The target is peptidyl-prolyl cis-trans isomerase C: MKAQARHILVKTSEEAEQLKQRIAKGEAFDVLAKKYSTCPSGKRGGDLGEVRPGQMVGAIDAVIFKKPLRVVHGPIKSKFGYHLVQVFYRD

The starting binder is a nanobody, numbered sequentially along its chain: EVQLVESGGGLVQPGGSLRLSCAASGFTVSEYTMGWFRQAPGQEREFVALIYDGDGSTDYSDSARGRFTISRDNAKNTVYLQMNSLKPEDTGVYFCAAAEPGWRLLVNGRNYWGQGTQVTVSS

Here is the predicted structure of the unmutated complex.
């Protein structure tokens, strides 16, 4: 089982909610990731590449492998802040 | 800029000890799951030990358990691997790693990596 996904990591839930609303209004996820994400993947538009079960921490793993495709999920809390996660593909 | 710099490798006789150090900059070691991996010539990189960011609990590979101890010194922003009872099979390049945000520390995960330090155990 594998998936392709992207995410944005920010420090506060308020930042995450604001970015989620901006994406819903049509701003590009990858542009916002490059500008605001604090994760190294931000430089790649938030691209996580290929993800397999168990590679990411539990809350993110659950979203990637159990939640609807194409929908931006989150904010998801981790010790690094708050994640927005979108899954493109899951086999 | 995140950097991990390993040191403390060398040549040691079987049964000997070494202490590896991993000095981190660009982040705080206590906030990341950190660990050690090793790679012998012609082999894939394999997990040795990790220390979790939260309570600092640890985990070890079967080959390391009982002989190696991972620890951290938050004041020095450094992670250590104390290796005792070394065997020729422990020979390899030892890499320090920190899991990227959201990832678990796995050989096939996404990690920041150090450059490696050579450990050679031979008679």
């Amino acid at each position: 089982m594998k998936a392709q996904a992207r995410h944005i990591l920010v420090k506060t839930s308020e930042e995450a909610e604001q970015l989620k609303q901006r994406i819903a209004k049509g701003e590009a996820f990858d542009v916002l990731a490059k500008k605001y994400s604090t994760c190294p993947s931000g430089k790649r538009g938030g691209d996580l590449g290929e993800v397999r079960p168990g590679q990411m921490v539990g809350a993110i793993d659950a979203v990637i492998f159990k939640k609807p495709l194409r929908v931006v999920h989150g904010p998801i809390k981790s010790k690094f802040g708050y994640h927005l996660v979108q899954v493109f593909y899951r086999d | 800029e995140v950097q991990l710099v390993e040191s403390g490798g060398g040549l040691v006789q079987p049964g000997g000890s070494l202490r590896l150090s991993c000095a981190a900059s660009g982040f705080t070691v206590s906030e990341y799951t950190m660990g050690w991996f090793r790679q012998a010539p012609g082999q894939e990189r394999e997990f040795v030990a990790l220390i979790y960011d939260g309570d600092g609990s640890t985990d070890y590979s079967d080959s390391a358990r009982g002989r190696f101890t991972i620890s951290r010194d938050n004041a020095k922003n450094t992670v250590y691997l104390q290796m005792n009872s070394l065997k020729p099979e422990d020979t390899g390049v030892y890499f320090c790693a920190a899991a990227e945000p959201g990832w678990r520390l796995l050989v096939n995960g996404r990690n920041y990596w150090g450059q490696g330090t050579q450990v050679t155990v031979s008679s």

All structures and effects on binding described here are computed predictions, not measurements.

What does P to M at position 101 do? This proline in the binder's CDR3 rests against the target's L9, C39 and F80. Predicted affinity is about the same, so the starting design remains the incumbent. Methionine keeps those partners and adds P40, while binder E100 gains a salt bridge to target R44. Packing lost by the binder's Y32, E100 and Y112 may offset these gains.

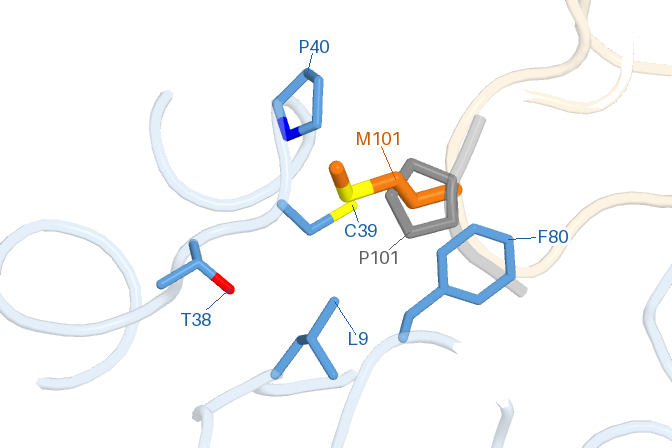
P to M at position 101, with the old side chain gray, the new one orange, and target residues including L9, C39, P40 and F80 blue. Each close-up shows one of several predicted models, with close polar atoms joined by dashes; the text goes by what most predictions agree on, which may be fewer bonds.

How does a mutant with Y to R at position 32 and Y to L at position 112 fare? The tyrosines touch target F80 and P40, respectively. It underperforms in silico. No reliable pose emerges, so the cost cannot be traced to either lost ring.

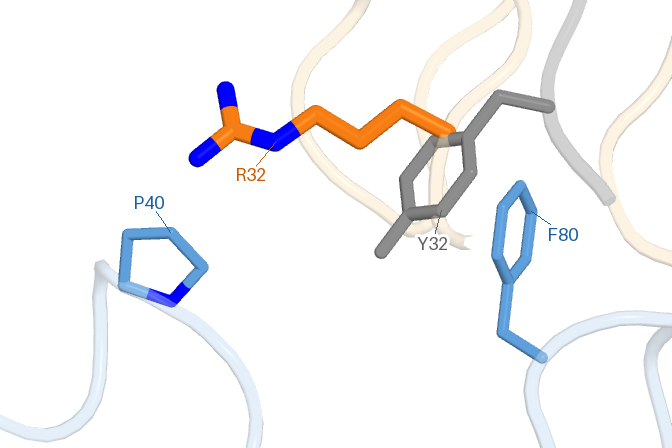
Y to R at position 32, beside target P40 and F80.

What follows from E to A at position 100, where the glutamate lies against target P40? The mutation is predicted to weaken binding. The mutant's placement is uncertain, but losing the glutamate's reach and charge is a plausible cause.

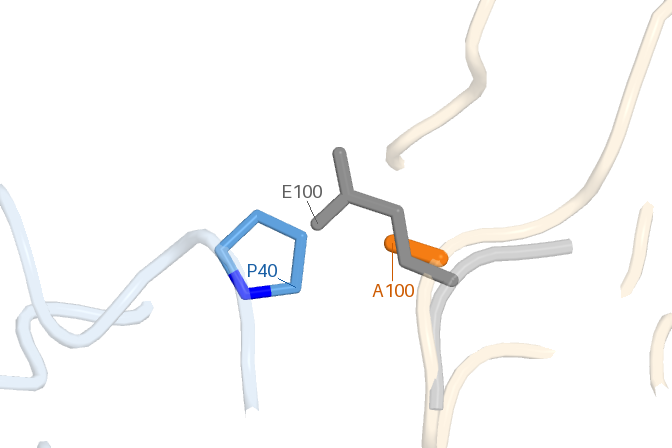
E to A at position 100, beside target P40.

What happens with D to P at position 53 and G to I at position 102? The CDR2 aspartate forms a salt bridge with target K79, and the glycine shares a backbone hydrogen bond with target V57. The modelled interface improves, and this mutant becomes the incumbent.

P53 meets target F80, while I102 keeps the backbone bond and nestles among target H7, L48, M56 and F80. The pose also shifts: binder Y32 moves from F80 to P40, Y52 reaches K79, E100 pairs with R44, and L106 and N108 leave target Q55. Added hydrophobic packing may help, but neither mutation can be credited alone.

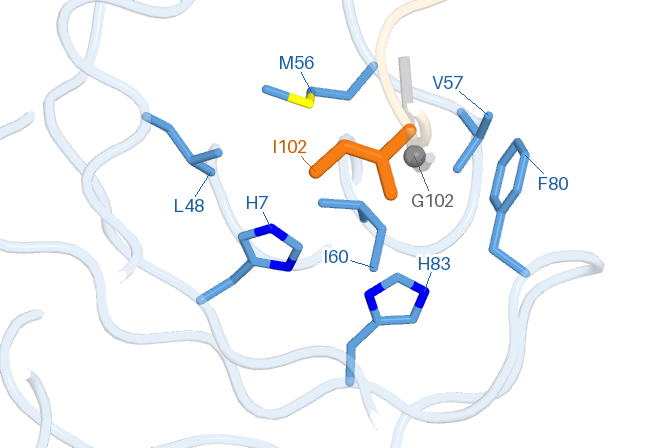
G to I at position 102, among target H7, L48, M56 and F80.

What is the effect of Y to V at position 32, whose ring now sits against target P40? Predicted affinity is far lower, and the mutant has no dependable pose. Aromatic rings stack well on proline, and valine is probably too short to substitute.

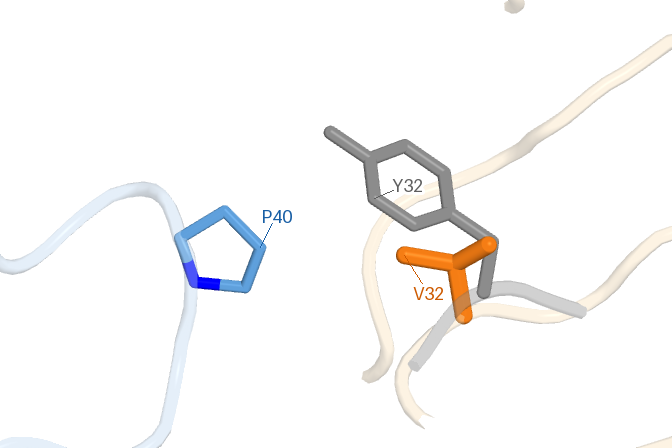
Y to V at position 32, beside target P40.

How does Y to D at position 52 compare? This tyrosine leans on the target's K79 and F80. The mutant outperforms the incumbent in silico and replaces it. Aspartate still touches K79 and adds a salt bridge, the likely source of the gain. Elsewhere, binder I102 trades target F80 for I60 and H83.

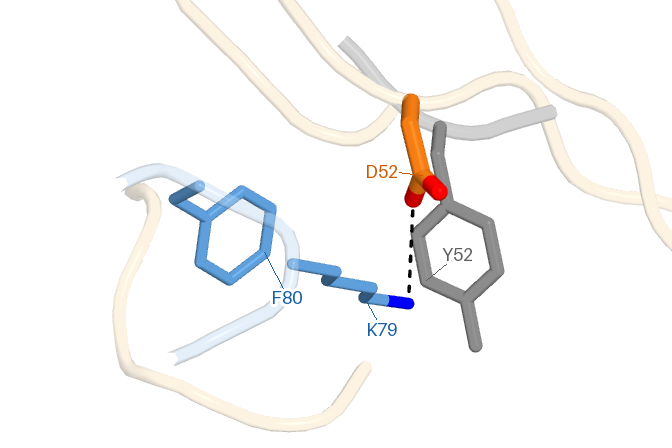
Y to D at position 52, beside target K79 and F80.

What comes of I to F at position 102 with W to Y at position 103? The isoleucine occupies a pocket of target H7, L48, M56, I60 and H83, and the tryptophan covers L48, V51, Q55 and M56. The modelled interface deteriorates sharply, leaving no trustworthy pose. Phenylalanine may crowd the pocket, though this mutant cannot separate the two mutations.

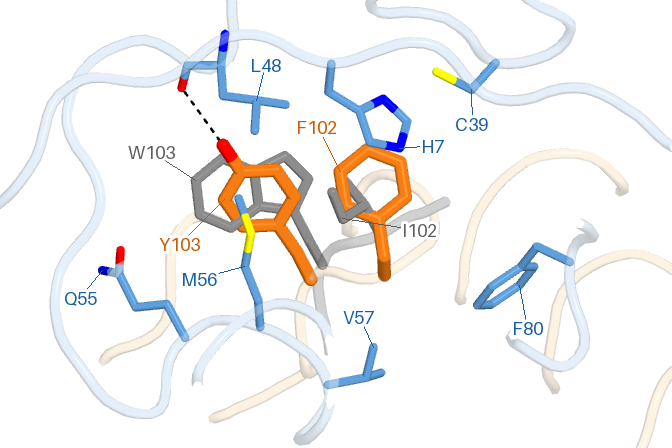
I to F at position 102 and W to Y at position 103, near target H7, L48, Q55 and M56.

What does E to Q at position 100 do, given that the glutamate touches target P40 and pairs with R44? It is predicted to weaken binding greatly. Glutamine keeps the P40 contact but loses the salt bridge, and binder P101 and I102 lose some of their former packing. Since the side chains are nearly the same size, the negative charge appears to be what matters.

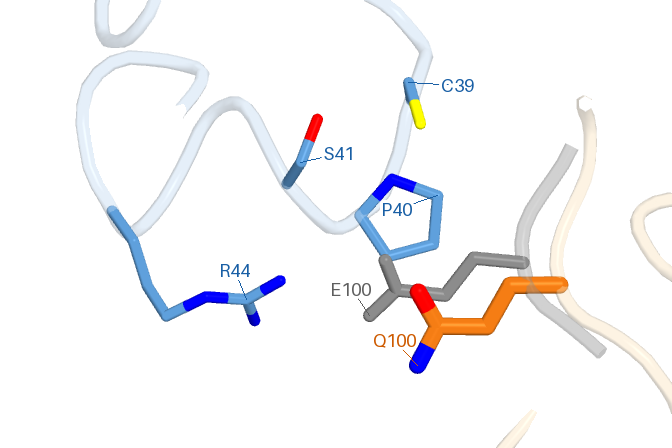
E to Q at position 100, near target C39, P40, S41 and R44.

What if I to G at position 102 accompanies R to K at position 104? The isoleucine fills its pocket, while the arginine lies along target Q55, M56 and V57 and hydrogen-bonds to the backbones of G54 and Q55. Predicted affinity is essentially unchanged, and the incumbent stays. The pocket packing and G54 bond disappear, but lysine keeps the arginine's other contacts and glycine still bonds to V57. The contacts do not explain why emptying the pocket costs so little.

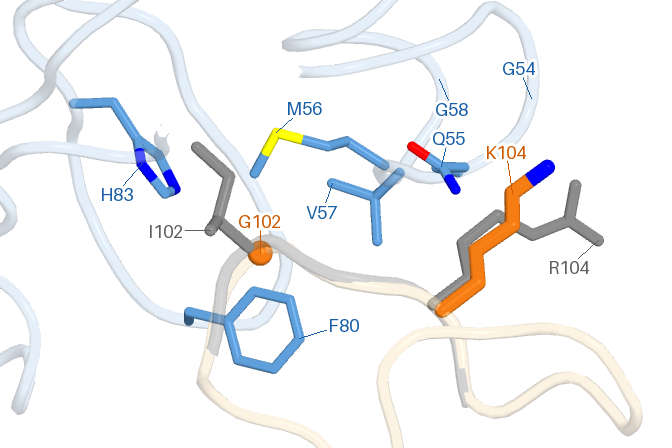
I to G at position 102 and R to K at position 104, near target G54, Q55, M56 and V57.

How do I to L at position 102 and W to F at position 103 fare together? The old residues share target L48 and M56 among their partners. The mutant underperforms in silico by a wide margin. Phenylalanine retains the tryptophan's partners, but leucine loses L48 and I60. Binder E100 also leaves P40, and binder R110 approaches the like-charged target R44. Poorer fit and repulsion may both contribute.

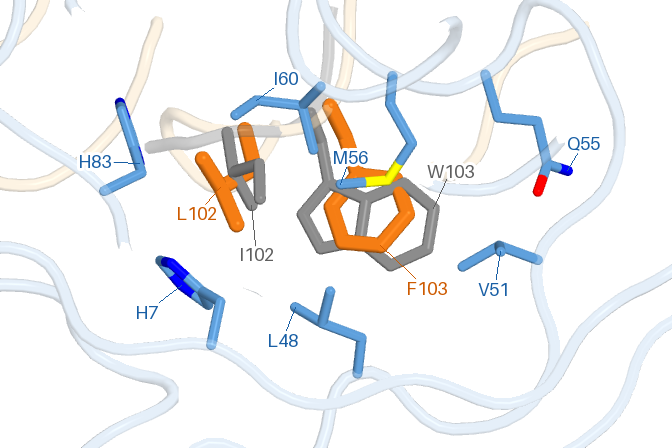
I to L at position 102 and W to F at position 103, near target L48, V51, M56 and I60.

What about E to L at position 100 with I to A at position 102? These replace the partner of target R44 and the occupant of the pocket. Predicted affinity is much lower, and the binder cannot be placed with confidence. The missing charge is a likely factor, given the result with glutamine.

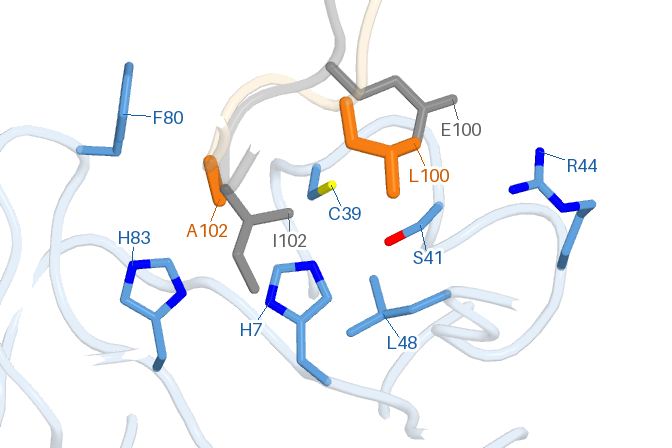
E to L at position 100 and I to A at position 102, near target H7, C39, R44 and L48.

What results from E to D at position 31 and R to V at position 110? The CDR1 glutamate only grazes target P40, and the arginine hydrogen-bonds to the backbone of target E50. The pair is predicted to strengthen binding, and both mutations are carried forward. D31 settles against P40, while V110 makes no lasting target contact. Binder E100 gains target S41, and N108 regains its hydrogen bond to Q55. Closer packing at P40 or less positive charge near R44 could be responsible.

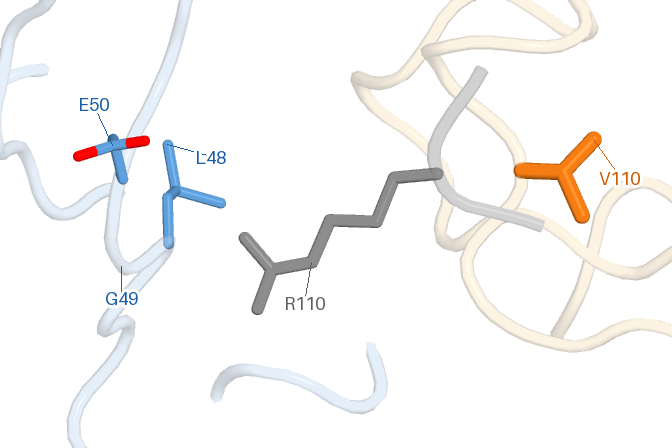
R to V at position 110, near target L48, G49 and E50.

How does the design respond to D to E at position 52 and I to G at position 102? The aspartate pairs with target K79, and the isoleucine sits in the pocket. The modelled interface deteriorates. Glutamate preserves the salt bridge, but glycine keeps only the backbone bond to V57. Binder E100 and R104 also lose target S41 and G54, respectively. The vacant pocket may matter more here, or the longer acid may fit less well.

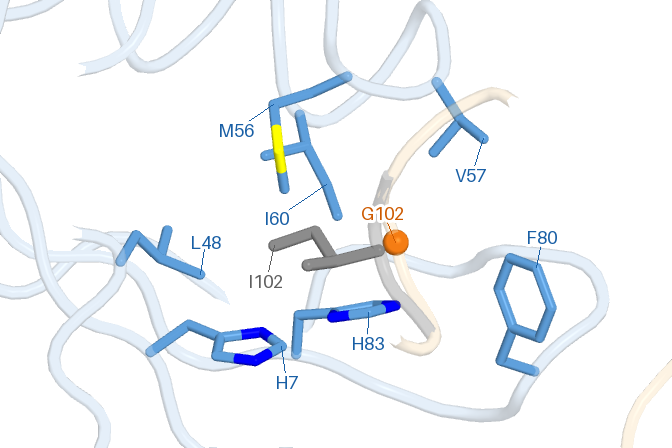
I to G at position 102, among target H7, L48, M56, I60 and H83.

What does W to Y at position 103 do alone? The tryptophan now contacts target L48, Q55 and M56. Predicted affinity is higher, making this mutant the incumbent. Tyrosine keeps Q55 and M56 but gives up L48, while binder E100 gains target C39 and R104 loses its bond to G54. The smaller ring may let the loop seat better. This also casts suspicion on F102 in the earlier mutant carrying Y103, although the surrounding sequence differs.

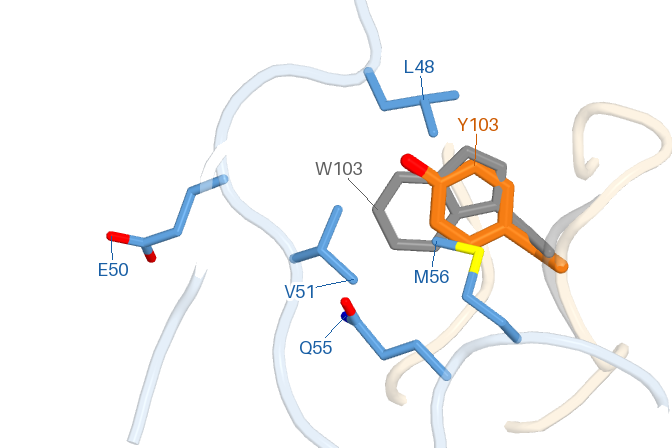
W to Y at position 103, near target L48, Q55 and M56.

What happens when D to E at position 52 is combined with I to P at position 102? Again, the old residues engage target K79 and the pocket. This mutant underperforms in silico. The salt bridge survives, proline keeps the pocket contacts and adds F80, and binder Y103 bonds to the target backbone at L48 and E50. However, binder P101 loses L9 and P40, and E100 loses C39, suggesting a cost to the neighbouring part of the loop.

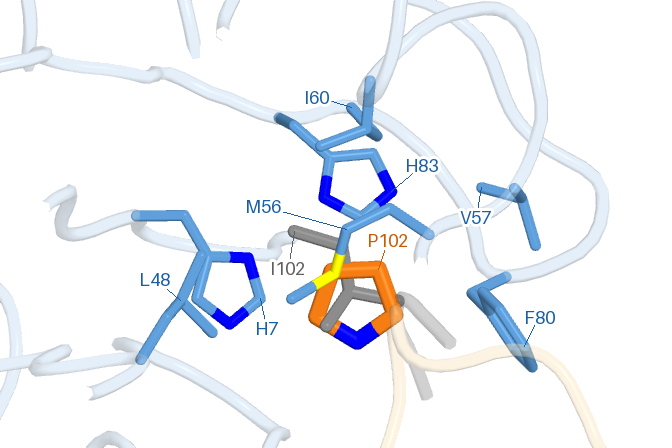
I to P at position 102, among target H7, L48, M56, F80 and H83.

How does I to G at position 102 fare alongside R to Y at position 104? The isoleucine holds the pocket, and the arginine runs along target Q55, M56 and V57. The modelled interface deteriorates severely. The backbone bonds persist and tyrosine adds a bond to target G58, but the pocket empties, position 104 stops packing against Q55, and binder E100 loses C39 and P40. Since G102 is tolerated alongside lysine in an earlier design, the tyrosine or the combination seems the likelier cause of so large a drop.

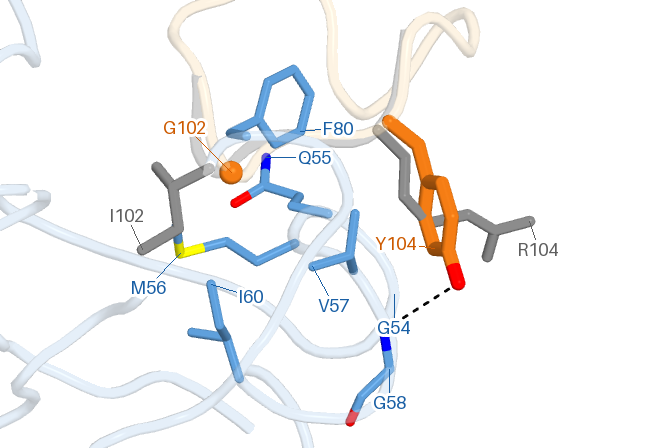
I to G at position 102 and R to Y at position 104, near target Q55, M56, V57 and G58.

What do L to Y at position 50 and R to M at position 104 bring? The leucine just brushes target K79, and the arginine spans Q55 to V57. Together they are predicted to weaken binding. Tyrosine gains a hydrogen bond to K79, while methionine keeps Q55 and V57 but loses M56. Position 104 may prefer a long, basic side chain, though its effect is not isolated.

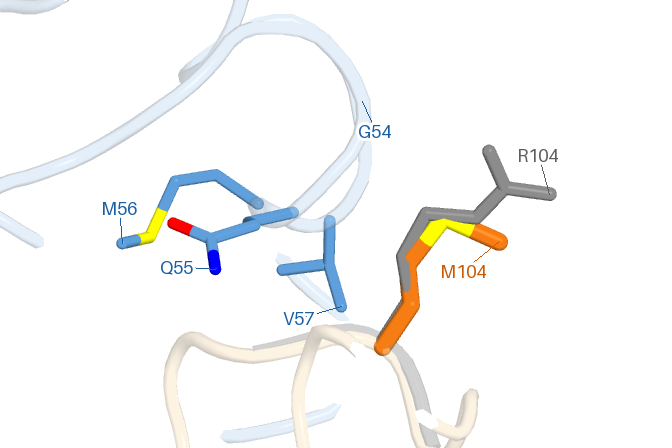
R to M at position 104, near target G54, Q55, M56 and V57.

What is the effect of E to W at position 100 with R to S at position 104? The glutamate touches target C39, P40 and S41 and pairs with R44, and the arginine covers Q55 to V57. Predicted affinity is far lower. Tryptophan packs broadly, reaching target L48, but cannot form the salt bridge. Serine keeps the backbone bond to Q55 yet packs only against V57. Extra bulk apparently cannot make up for these losses.

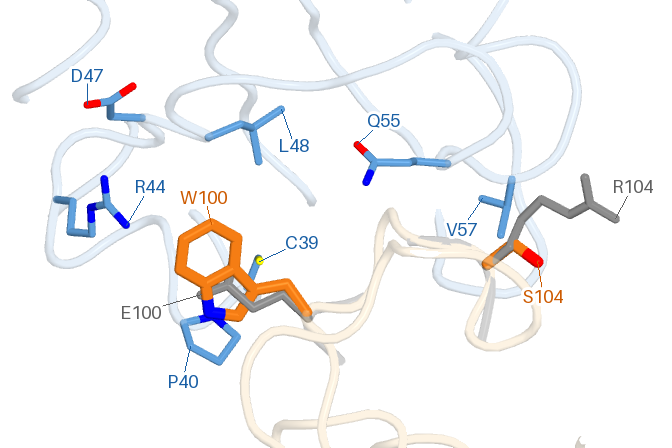
E to W at position 100 and R to S at position 104, near target P40, R44, L48, Q55 and V57.

The best design overall is the incumbent carrying D31, D52, P53, I102, Y103 and V110, which far outperforms the start in silico and has a confidently modelled interface: EVQLVESGGGLVQPGGSLRLSCAASGFTVSDYTMGWFRQAPGQEREFVALIDPGDGSTDYSDSARGRFTISRDNAKNTVYLQMNSLKPEDTGVYFCAAAEPIYRLLVNGVNYWGQGTQVTVSS

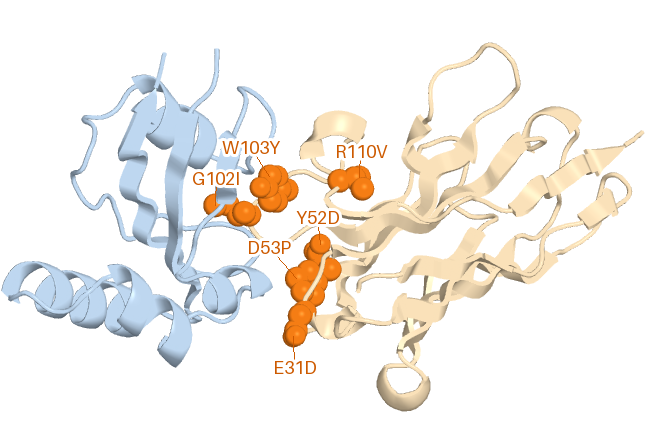
The whole final complex, with the target pale blue, the binder pale orange, and side chains that differ from the start as orange spheres.

Against this target, the predictions favor acids facing two basic residues: binder E100 opposite R44, and binder D52 opposite K79. Single mutations support both, as they do tyrosine at position 32 against target P40 and tyrosine at position 103 against Q55 and M56. Binder D31, P53 and P101 complete the packing around target P40 and F80, with methionine tolerated at position 101.

CDR3 also grips the target backbone at V57 and Q55 through positions 102 and 104. The favored design has isoleucine at 102 and arginine at 104, although glycine paired with lysine does about as well in one background. The predictions argue against removing the charge at position 100 or the ring at position 32. More tentatively, because these mutations come in pairs, they disfavor phenylalanine or leucine at 102, uncharged residues at 104, a longer acid at 52, and a positive charge at 110 near the target's R44.